# Nanobody recognition of a Micrococcaceae restriction endonuclease

Target, a restriction endonuclease from Micrococcaceae: MAADLAKVLRRLPDFIHVLQQRRPDWPIGEAIKDERELQVLVEALLRTLFDDVRPEDYTPSRGGANSRVDFVLPEVGVVVETKMTRETMSAKKLGEELLVDAGRYPAHPNCEAVVAYVYDPDKRLQNPRGIERDLTQMTGSGIAFFCVIS

Starting nanobody, numbered sequentially rather than by an antibody scheme: QVQLVESGGGSVQAGGSLRLSCAASGNTRNIRALGWFRQAPGKEREGVAALRIVIDVAYYADSVKGRFTVSLDNAKNTVYLQMNSLKPEDTALYYCAAILEIKNRDFLSESMYEYWGQGTQVTVSA

A model of the two together, with the target as the first chain:
Amino acid sequence: MAADLAKVLRRLPDFIHVLQQRRPDWPIGEAIKDERELQVLVEALLRTLFDDVRPEDYTPSRGGANSRVDFVLPEVGVVVETKMTRETMSAKKLGEELLVDAGRYPAHPNCEAVVAYVYDPDKRLQNPRGIERDLTQMTGSGIAFFCVIS
Amino acid sequence: QVQLVESGGGSVQAGGSLRLSCAASGNTRNIRALGWFRQAPGKEREGVAALRIVIDVAYYADSVKGRFTVSLDNAKNTVYLQMNSLKPEDTALYYCAAILEIKNRDFLSESMYEYWGQGTQVTVSA
């Protein structure tokens, strides 16, 4: 299940491209400009796949100013995180920004996996498949972490 | 509500193989884990193998690692236990179990599972 969701998310740029090419007159056909627009599109996609999609605000415990909306999928015990790459993003910085708050997820035994979707339309990441392999792992809390970059 | 029916038990000589099947019906869409347990005469029931469905991760008791393999056929809603290199010590009544909500991380524990089959007998002759 989690791997299948990752395959769907990996093709999100193909979805966007069709809209941009076939309906440039639609506002959604414009390029995704920031994480907020990405989060709305991801929510819409998830609601085509699951009956119960729960957006939850998440602020990193290290005091970052950026808010992130995680999508909790209780039917399958999955949380979807979203991230859009920016000008200075390295693989190390990406990993730091995708870190799961250690106190949050171990307190939720019903959560089995996190799918971190990284939208990289400008191809800022040099080795996306390698980064996916490096970040995709079983965490110490028994939660599987899947990184998906497209 | 989930119903589980085991099959494939029987008698085999030591060193032989058997494959057990557990057919699931009812609310199978929401099954989060499937487990195999066994109870030998005069002993408590013990966990043998488990499969976490969402992440496709299997767990095995030390006594069966390398000999037993759990797998799932989603199209048939059936979990299998392939038992190779069988020993007389593997003689037991084997049960399939399922849970719809994960309570902890001990997937070989009886207390994790809410739904149980009736069991299938495996007998391994010396």
């Amino acid at each position: 299940m989690a791997a299948d969701l990752a395959k769907v998310l990996r093709r999100l740029p193909d979805f966007i491209h069709v809209l941009q090419q076939r309906r440039p007159d639609w506002p959604i056909g414009e390029a995704i400009k920031d994480e907020r627009e990405l989060q709305v599109l991801v929510e819409a996609l998830l609601r085509t796949l699951f009956d119960d999609v729960r957006p939850e605000d998440y602020t990193p415990s290290r005091g970052g100013a950026n808010s992130r909306v995680d999508f909790v999928l209780p039917e399958v015990g999955v949380v979807v995180e979203t991230k859009m790459t920016r000008e200075t993003m390295s693989a190390k910085k990406l990993g730091e920004e995708l870190l799961v708050d250690a106190g949050r997820y171990p307190a939720h035994p019903n959560c089995e996996a996190v799918v971190a979707y990284v939208y990289d339309p400008d191809k800022r990441l040099q080795n996306p498949r390698g980064i996916e392999r490096d970040l995709t792992q079983m965490t110490g809390s028994g939660i599987a972490f899947f990184c998906v970059i497209s | 509500q989930v119903q589980l029916v085991e099959s494939g038990g029987g008698s085999v000589q030591a060193g032989g193989s058997l494959r057990l099947s557990c057919a699931a019906s009812g609310n199978t869409r929401n099954i989060r884990a499937l487990g195999w347990f066994r109870q030998a005469p005069g002993k408590e029931r013990e966990g043998v193998a488990a499969l976490r469905i969402v992440i496709d991760v299997a767990y095995y008791a030390d006594s069966v690692k390398g000999r037993f393999t759990v797998s799932l056929d989603n199209a048939k809603n059936t979990v299998y236990l392939q038992m190779n290199s069988l020993k007389p010590e593997d003689t037991a009544l084997y049960y399939c179990a399922a849970i719809l909500e994960i309570k902890n991380r001990d997937f070989l524990s009886e207390s994790m599972y809410e739904y149980w089959g009736q069991g299938t007998q495996v007998t391994v002759s010396a």

All structures and effects on binding described here were computed, not measured.

## Round 1

Arg52→Ser + Asn104→Ser was predicted to be strongly deleterious. In the starting binder, Arg52 of CDR2 formed a salt bridge with target Glu112 and a hydrogen bond to the Gly142 backbone, whereas Asn104 of CDR3 only grazed target Pro109. The variant could not be placed reliably. Serine lacks arginine's charge and reach, making position 52 the likelier cause.

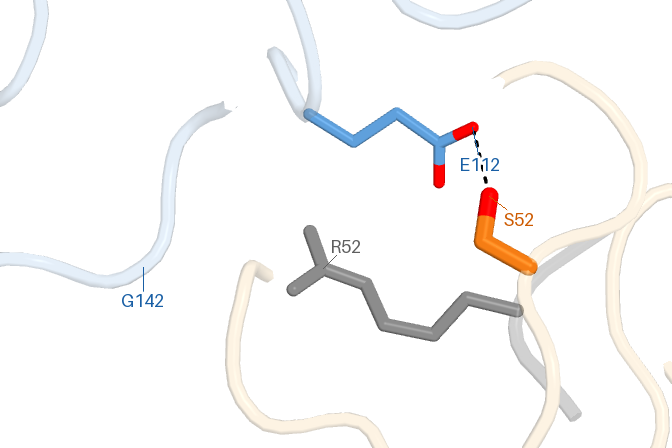
Arg52→Ser near target Glu112 and Gly142, with the old side chain gray, the new one orange and target residues blue. Throughout, dashed lines are the polar contacts of just the one model drawn; the text follows the consensus of the predictions, so the two can differ.

## Round 2

Arg29→Tyr + Arg52→Phe + Val54→Gly ranked far lower than the parent, still the starting design. The aromatic rings could not reproduce the salt bridges from Arg29 (CDR1) to target Glu75 and from Arg52 to Glu112. Glycine also removed the side chain resting against target Val76 and Glu112. No credible complex emerged, and any of these losses may have contributed.

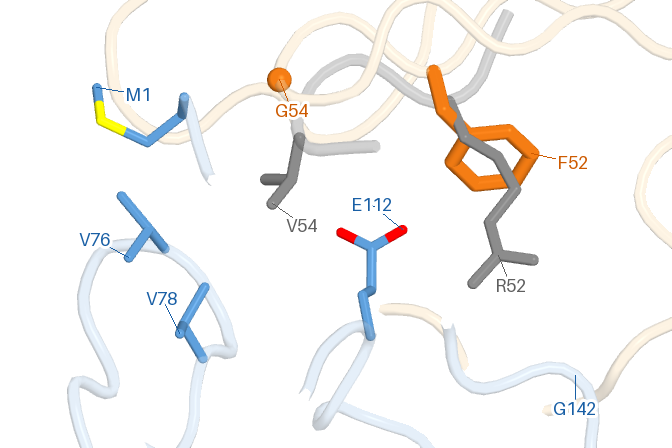
Val54→Gly + Arg52→Phe overlaid on the parent's pose, near target Val76, Glu112 and Gly142.

## Round 3

Ile102→Val + Lys103→Gly, both in CDR3, was predicted to be neutral, and the parent was retained. Valine preserved isoleucine's packing against target Glu112 and showed a backbone hydrogen bond to Asn110. Glycine gave up only a faint contact with target Pro109. A smaller branched side chain apparently sufficed at 102 in this setting.

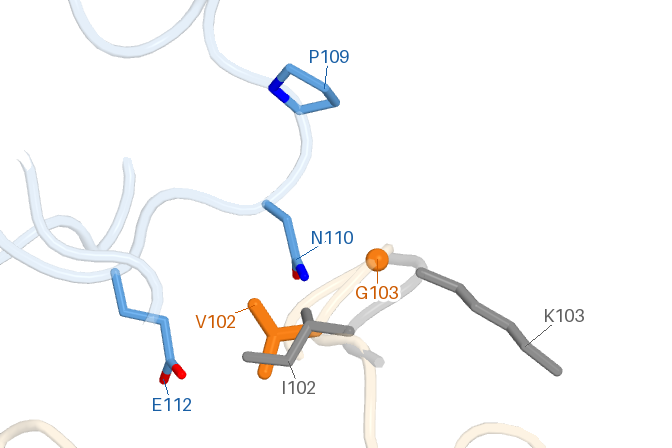
Ile102→Val + Lys103→Gly beside target Pro109, Asn110 and Glu112.

## Round 4

Val54→Tyr + Ile102→Ser + Arg105→Leu was expected to hurt binding badly and gave no dependable pose. In the parent, Arg105 of CDR3 hydrogen-bonded to the backbone of target Pro109 and Cys111, which a leucine side chain cannot do. Serine offered less surface to target Glu112, and tyrosine may have been too bulky beside Val76.

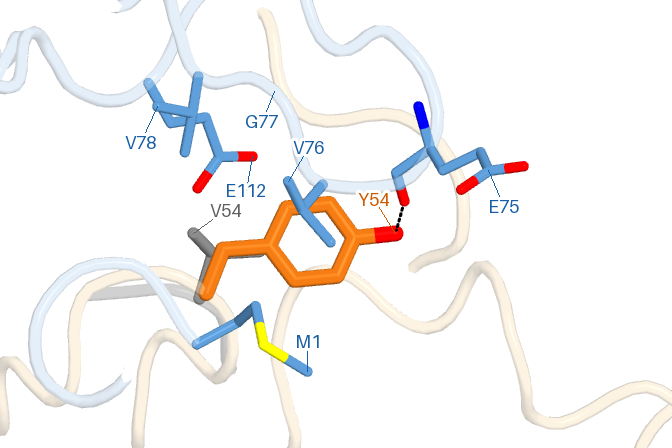
Val54→Tyr among target Met1, Val76, Val78 and Glu112.

## Round 5

Arg52→Asn + Val54→Tyr + Ile55→Val was predicted to weaken binding greatly, leaving the binding mode unresolved. Asparagine can donate hydrogen bonds but cannot form Arg52's salt bridge with target Glu112. The other CDR2 swaps reshaped the nonpolar surface that had met target Val76, Glu112 and Ala144, so the cause remained ambiguous.

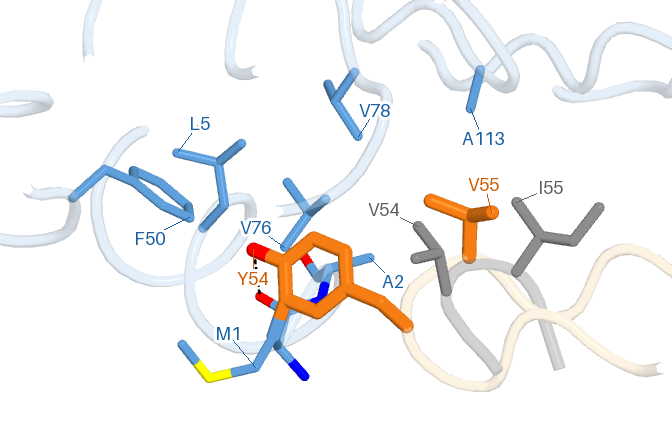
Val54→Tyr + Ile55→Val near target Met1, Phe50, Val76 and Ala113.

## Round 6

Arg32→Ser + Val54→Glu was predicted to be severely damaging, and no convincing pose was found. Arg32 of CDR1 had lain against target Val76, hydrogen-bonded to Asn110 and paired with Glu112. Serine was probably too short to substitute, while glutamate at 54 risked repulsion from that same target carboxylate.

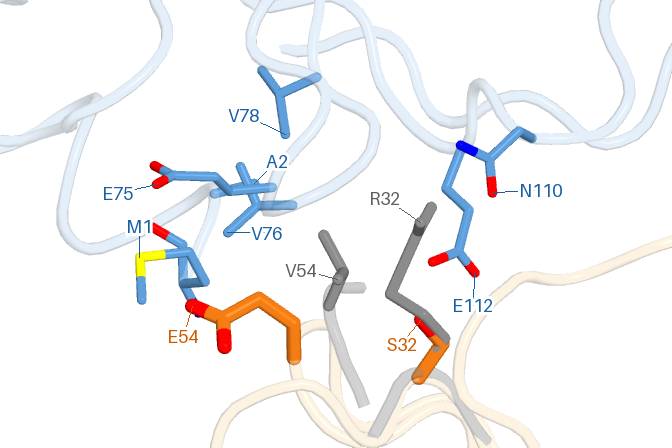
Val54→Glu + Arg32→Ser overlaid on the parent's pose, near target Val76, Asn110 and Glu112.

## Round 7

Arg32→Asn + Val54→Met + Arg105→Glu ranked far below the parent and could not be docked with confidence. Methionine kept position 54 nonpolar, but Arg32's salt bridge to target Glu112 was no longer possible. Glutamate at 105 brought an acceptor to the target's Pro109 and Cys111 backbone, where arginine had been a donor. Charge mismatch was a plausible explanation.

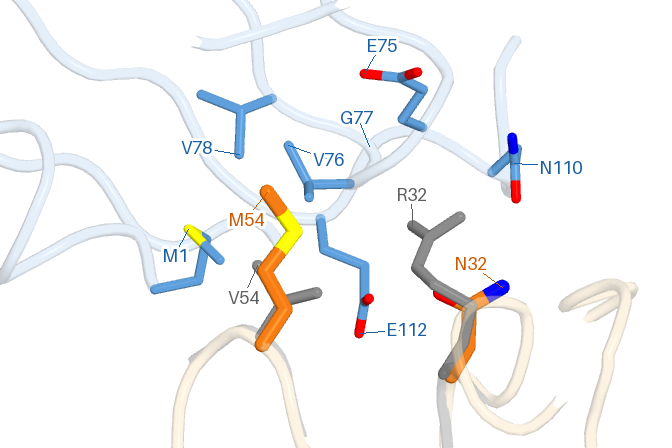
Arg32→Asn + Val54→Met overlaid on the parent's pose, near target Val76, Asn110 and Glu112.

## Round 8

Asn30→Ser + Asp106→Asn was predicted to be beneficial, and this variant became the parent. Asn30 of CDR1 had only brushed target Glu75, and neither new residue made a lasting contact. Binder Val54 even lost its packing against target Glu112. The contacts did not explain the gain, although removing a negative charge from CDR3 may have suited this acidic site.

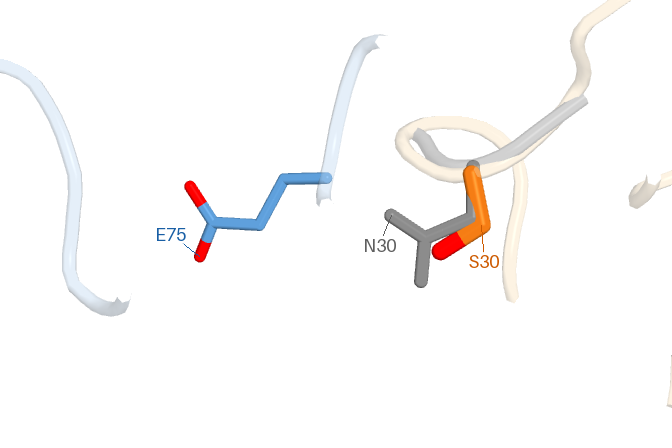
Asn30→Ser beside target Glu75.

## Round 9

Arg32→Tyr + Ile55→Asn was predicted to be highly deleterious, with no trustworthy pose. Tyrosine could not supply Arg32's charge to target Glu112, and asparagine put a polar amide where Ile55 had lain against Glu112 and Ala144. Both electrostatic pairing and nonpolar packing probably suffered.

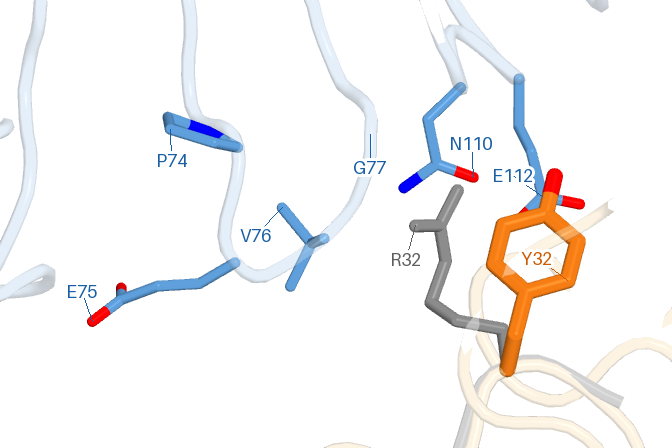
Arg32→Tyr overlaid on the parent's pose, near target Val76, Asn110 and Glu112.

## Round 10

Val57→Lys + Ile99→Asn + Glu101→Tyr ranked lower, so the round 8 parent stayed. Lys57 in CDR2 and Tyr101 in CDR3 turned marginal contacts into packing against target Met138 and Asn110, respectively, while position 99 had no stable contact before or after. Binder Val54 regained contact with target Glu112 as Ile55 lost it. These shifts offered no clear explanation for the decline.

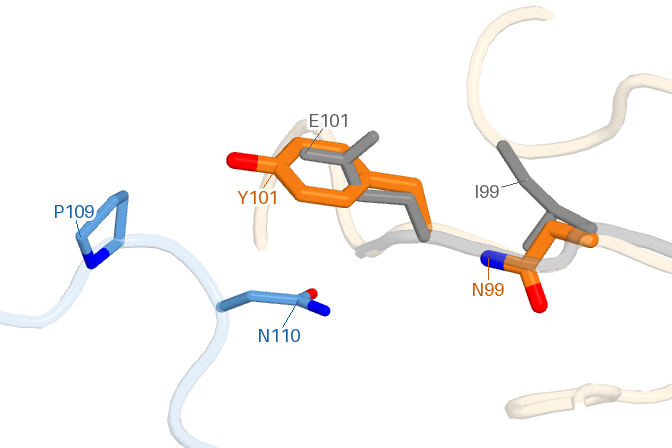
Glu101→Tyr + Ile99→Asn near target Pro109 and Asn110.

## Round 11

Arg32→Phe + Arg52→Thr + Ile53→Thr was expected to hurt considerably, and the complex could not be modelled reliably. Ile53 of CDR2 had scarcely reached target Met1. The larger loss was probably that of the arginines, since neither phenylalanine nor threonine could replace their salt bridges to target Glu112.

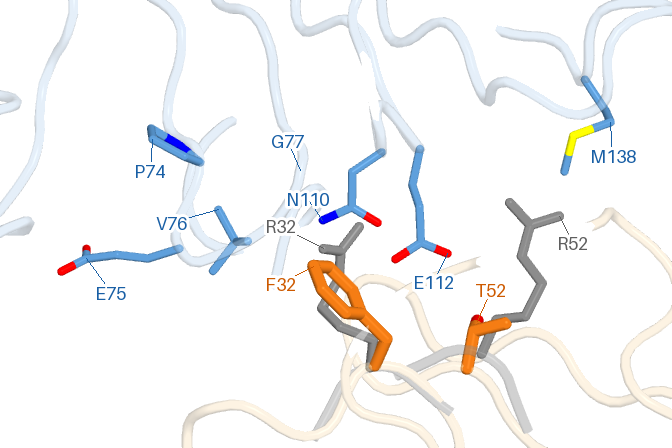
Arg32→Phe + Arg52→Thr overlaid on the parent's pose, near target Val76, Asn110 and Glu112.

## Round 12

Arg32→His + Val54→Asn + Ile102→Ser was predicted to weaken binding sharply and yielded no settled pose. Histidine is shorter than arginine and mostly uncharged at neutral pH, a poor stand-in opposite target Glu112. In this parent, Val54 and Ile102 made backbone hydrogen bonds to target Met1 and Ala2, and to Asn110, respectively. Polar replacements could in principle keep those, but probably packed less well against target Val76 and Glu112.

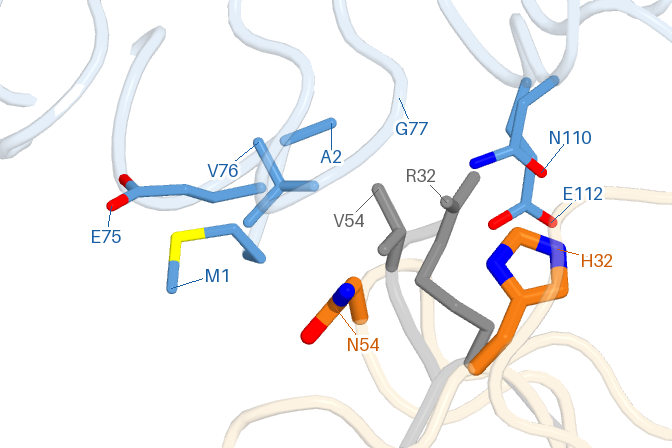
Arg32→His + Val54→Asn overlaid on the parent's pose, near target Met1, Ala2, Val76 and Glu112.

## Round 13

Ile55→Asp + Glu101→Ile + Ile102→Val ranked much lower, without a reliable binding mode. Valine at 102 had been tolerated in round 3, and Glu101 made only glancing contact with target Asn110. Suspicion therefore fell on Asp55, a carboxylate replacing the hydrocarbon that had rested against target Glu112 and Ala144.

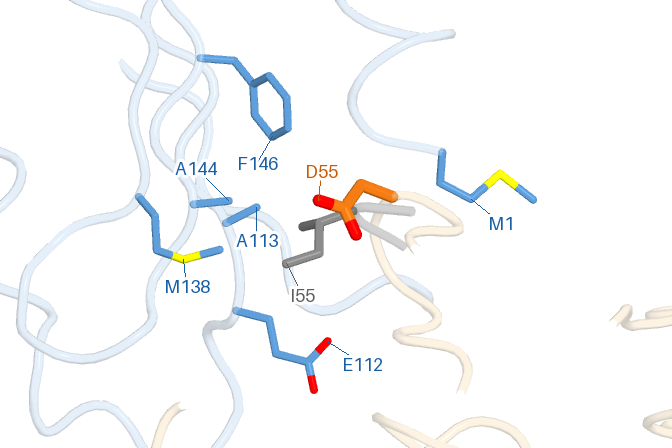
Ile55→Asp near target Glu112, Ala144 and Phe146.

## Round 14

Ile99→Asn + Glu101→Tyr + Phe107→Tyr, all in CDR3, was predicted to be advantageous and became the new parent. Phe107 had made no persistent contact, but Tyr107, with its added hydroxyl, hydrogen-bonded to target Glu112. Asn99 remained uninvolved, and Tyr101 only skimmed target Asn110. Binder Arg32 traded its bonds to the Asn110 and Glu112 side chains for bonds to the target backbone at Pro74 and Glu75, while Arg29 formed a salt bridge with Glu75.

Round 10 had shared the swaps at 99 and 101, so the difference lay in adding Tyr107, omitting Lys57, or both.

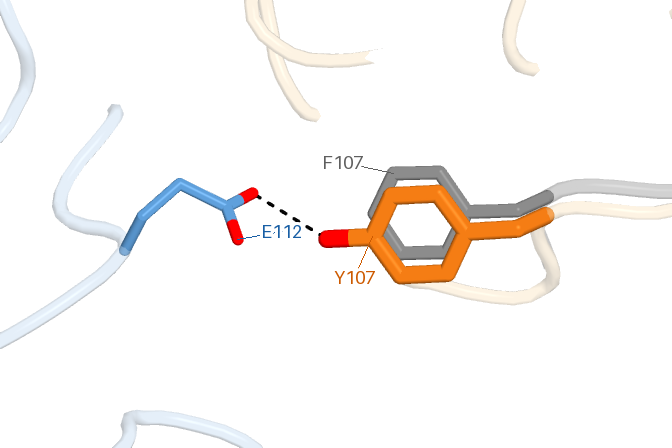
Phe107→Tyr beside target Glu112.

## Round 15

Leu100→Gln + Ile102→His was predicted to be strongly damaging. Both CDR3 positions kept their backbone hydrogen bonds to target Asn110, and histidine added one to Glu112. However, position 102 no longer packed against Asn110, binder Arg32 and Ile55 lost their packing with Glu112, and Arg32 lost its bond to the Glu75 backbone. The new polar contact apparently did not compensate for a poorer fit.

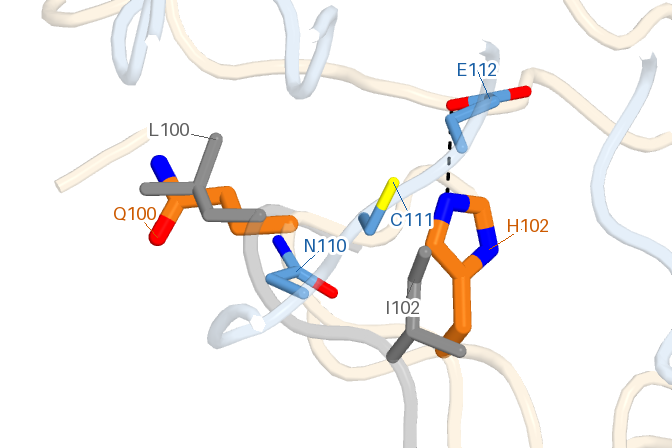
Ile102→His + Leu100→Gln beside target Asn110, Cys111 and Glu112.

## Round 16

Ile55→Tyr + Leu100→Ile + Tyr101→Phe ranked far lower and could not be positioned with confidence. Ile55 had fitted against target Glu112, Ala144 and Phe146, where a tyrosine ring may have been too large. Tyr101 had little contact to lose, but branching nearer the backbone at 100 could also have disturbed its hydrogen bond to target Asn110.

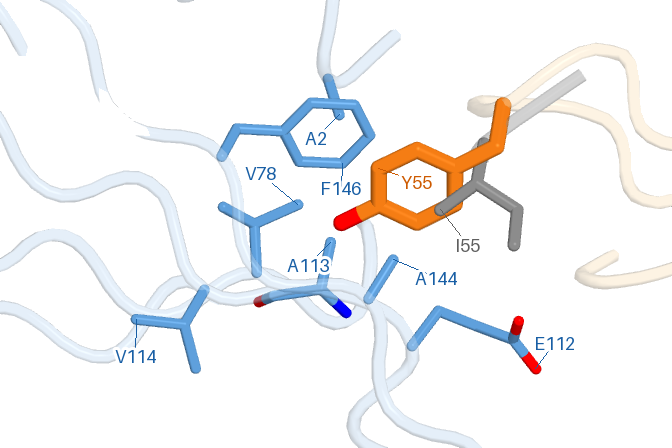
Ile55→Tyr overlaid on the parent's pose, near target Glu112, Ala144 and Phe146.

## Round 17

Arg32→Lys + Val54→Ala was predicted to weaken binding. Lysine kept the hydrogen bond to the target's Pro74 backbone but lost those to Glu75 and Asn110. Alanine retained valine's contacts. Elsewhere, binder Arg105 lost its salt bridge to target Glu112, while Arg29 gained one to Asp51. Positive charge alone seemed insufficient at 32, perhaps because arginine's broad guanidinium can span several acceptors.

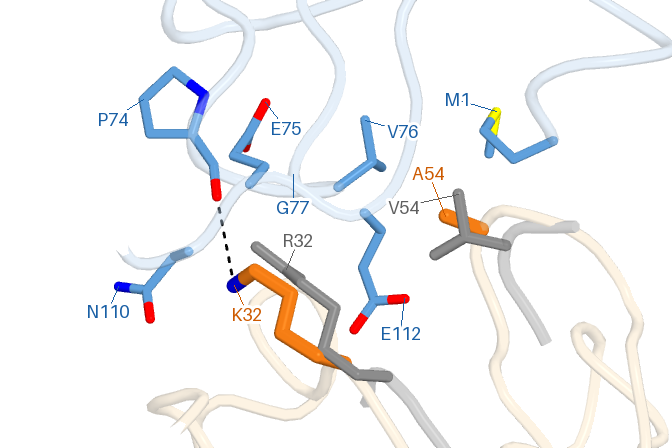
Arg32→Lys + Val54→Ala near target Pro74, Glu75, Val76 and Asn110.

## Round 18

Tyr101→Phe + Arg105→Lys was expected to hurt, and the parent was kept. Either ring at 101 made little contact with target Asn110. Arg105 had bridged target Glu112 and the Cys111 backbone, whereas lysine turned toward Gly140 and Ser141. Binder Arg32 recovered its salt bridge to Glu112, but Arg29 lost its own to Glu75. The altered contacts pointed to position 105 as the likelier cause.

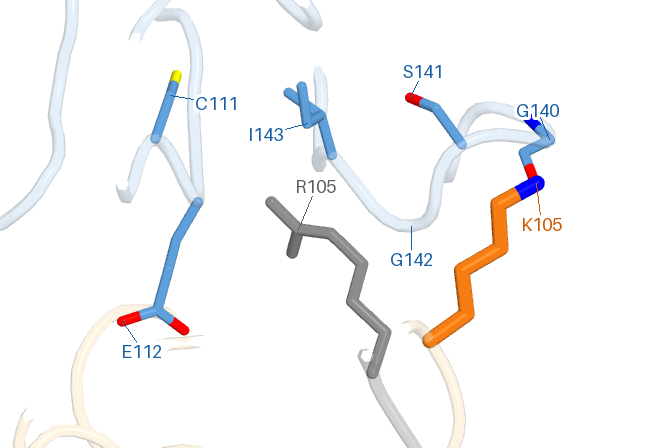
Arg105→Lys near target Cys111, Glu112, Gly140 and Ser141.

## The resulting design

The best design came from round 14 and carried Asn30→Ser + Ile99→Asn + Glu101→Tyr + Asp106→Asn + Phe107→Tyr. It ranked far higher than the start, with moderate confidence in its predicted interface.

Final nanobody: QVQLVESGGGSVQAGGSLRLSCAASGNTRSIRALGWFRQAPGKEREGVAALRIVIDVAYYADSVKGRFTVSLDNAKNTVYLQMNSLKPEDTALYYCAANLYIKNRNYLSESMYEYWGQGTQVTVSA

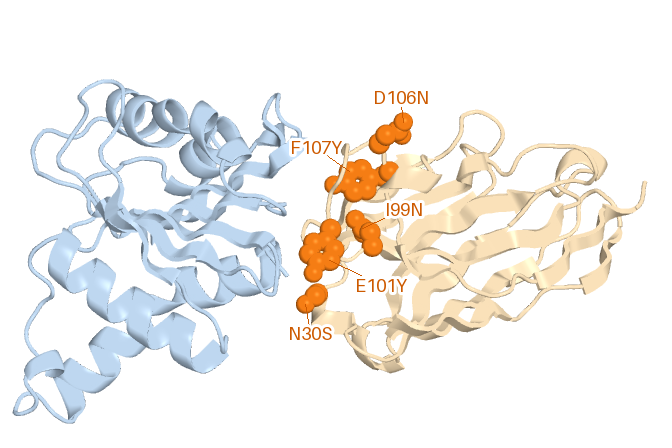
The final complex, with the target pale blue, the binder pale orange and side chains differing from the start as orange spheres.

## What the target wants

The predictions favored surrounding target Glu112 with complementary groups: salt bridges from binder Arg52 and Arg105, and a hydrogen bond from Tyr107. Binder Arg29 paired with target Glu75, and Arg32 linked the backbone at Pro74, Glu75 and Asn110. Arginine appeared preferable even to lysine at 32 and 105.

Compact aliphatic side chains were favored alongside these: binder Val54 against target Glu112, Ile55 against Ala144 and Phe146, and isoleucine or possibly valine at 102. Backbone hydrogen bonds completed the site, from binder position 54 to target Met1 and Ala2, and from 100 and 102 to Asn110.

The predictions argued against replacing those arginines, adding acidic groups near target Glu112, or putting polar or bulky residues at binder positions 54, 55 and 102. Gains came from positions that initially made little or no contact. Because every round combined swaps, these residue-level preferences remained inferences.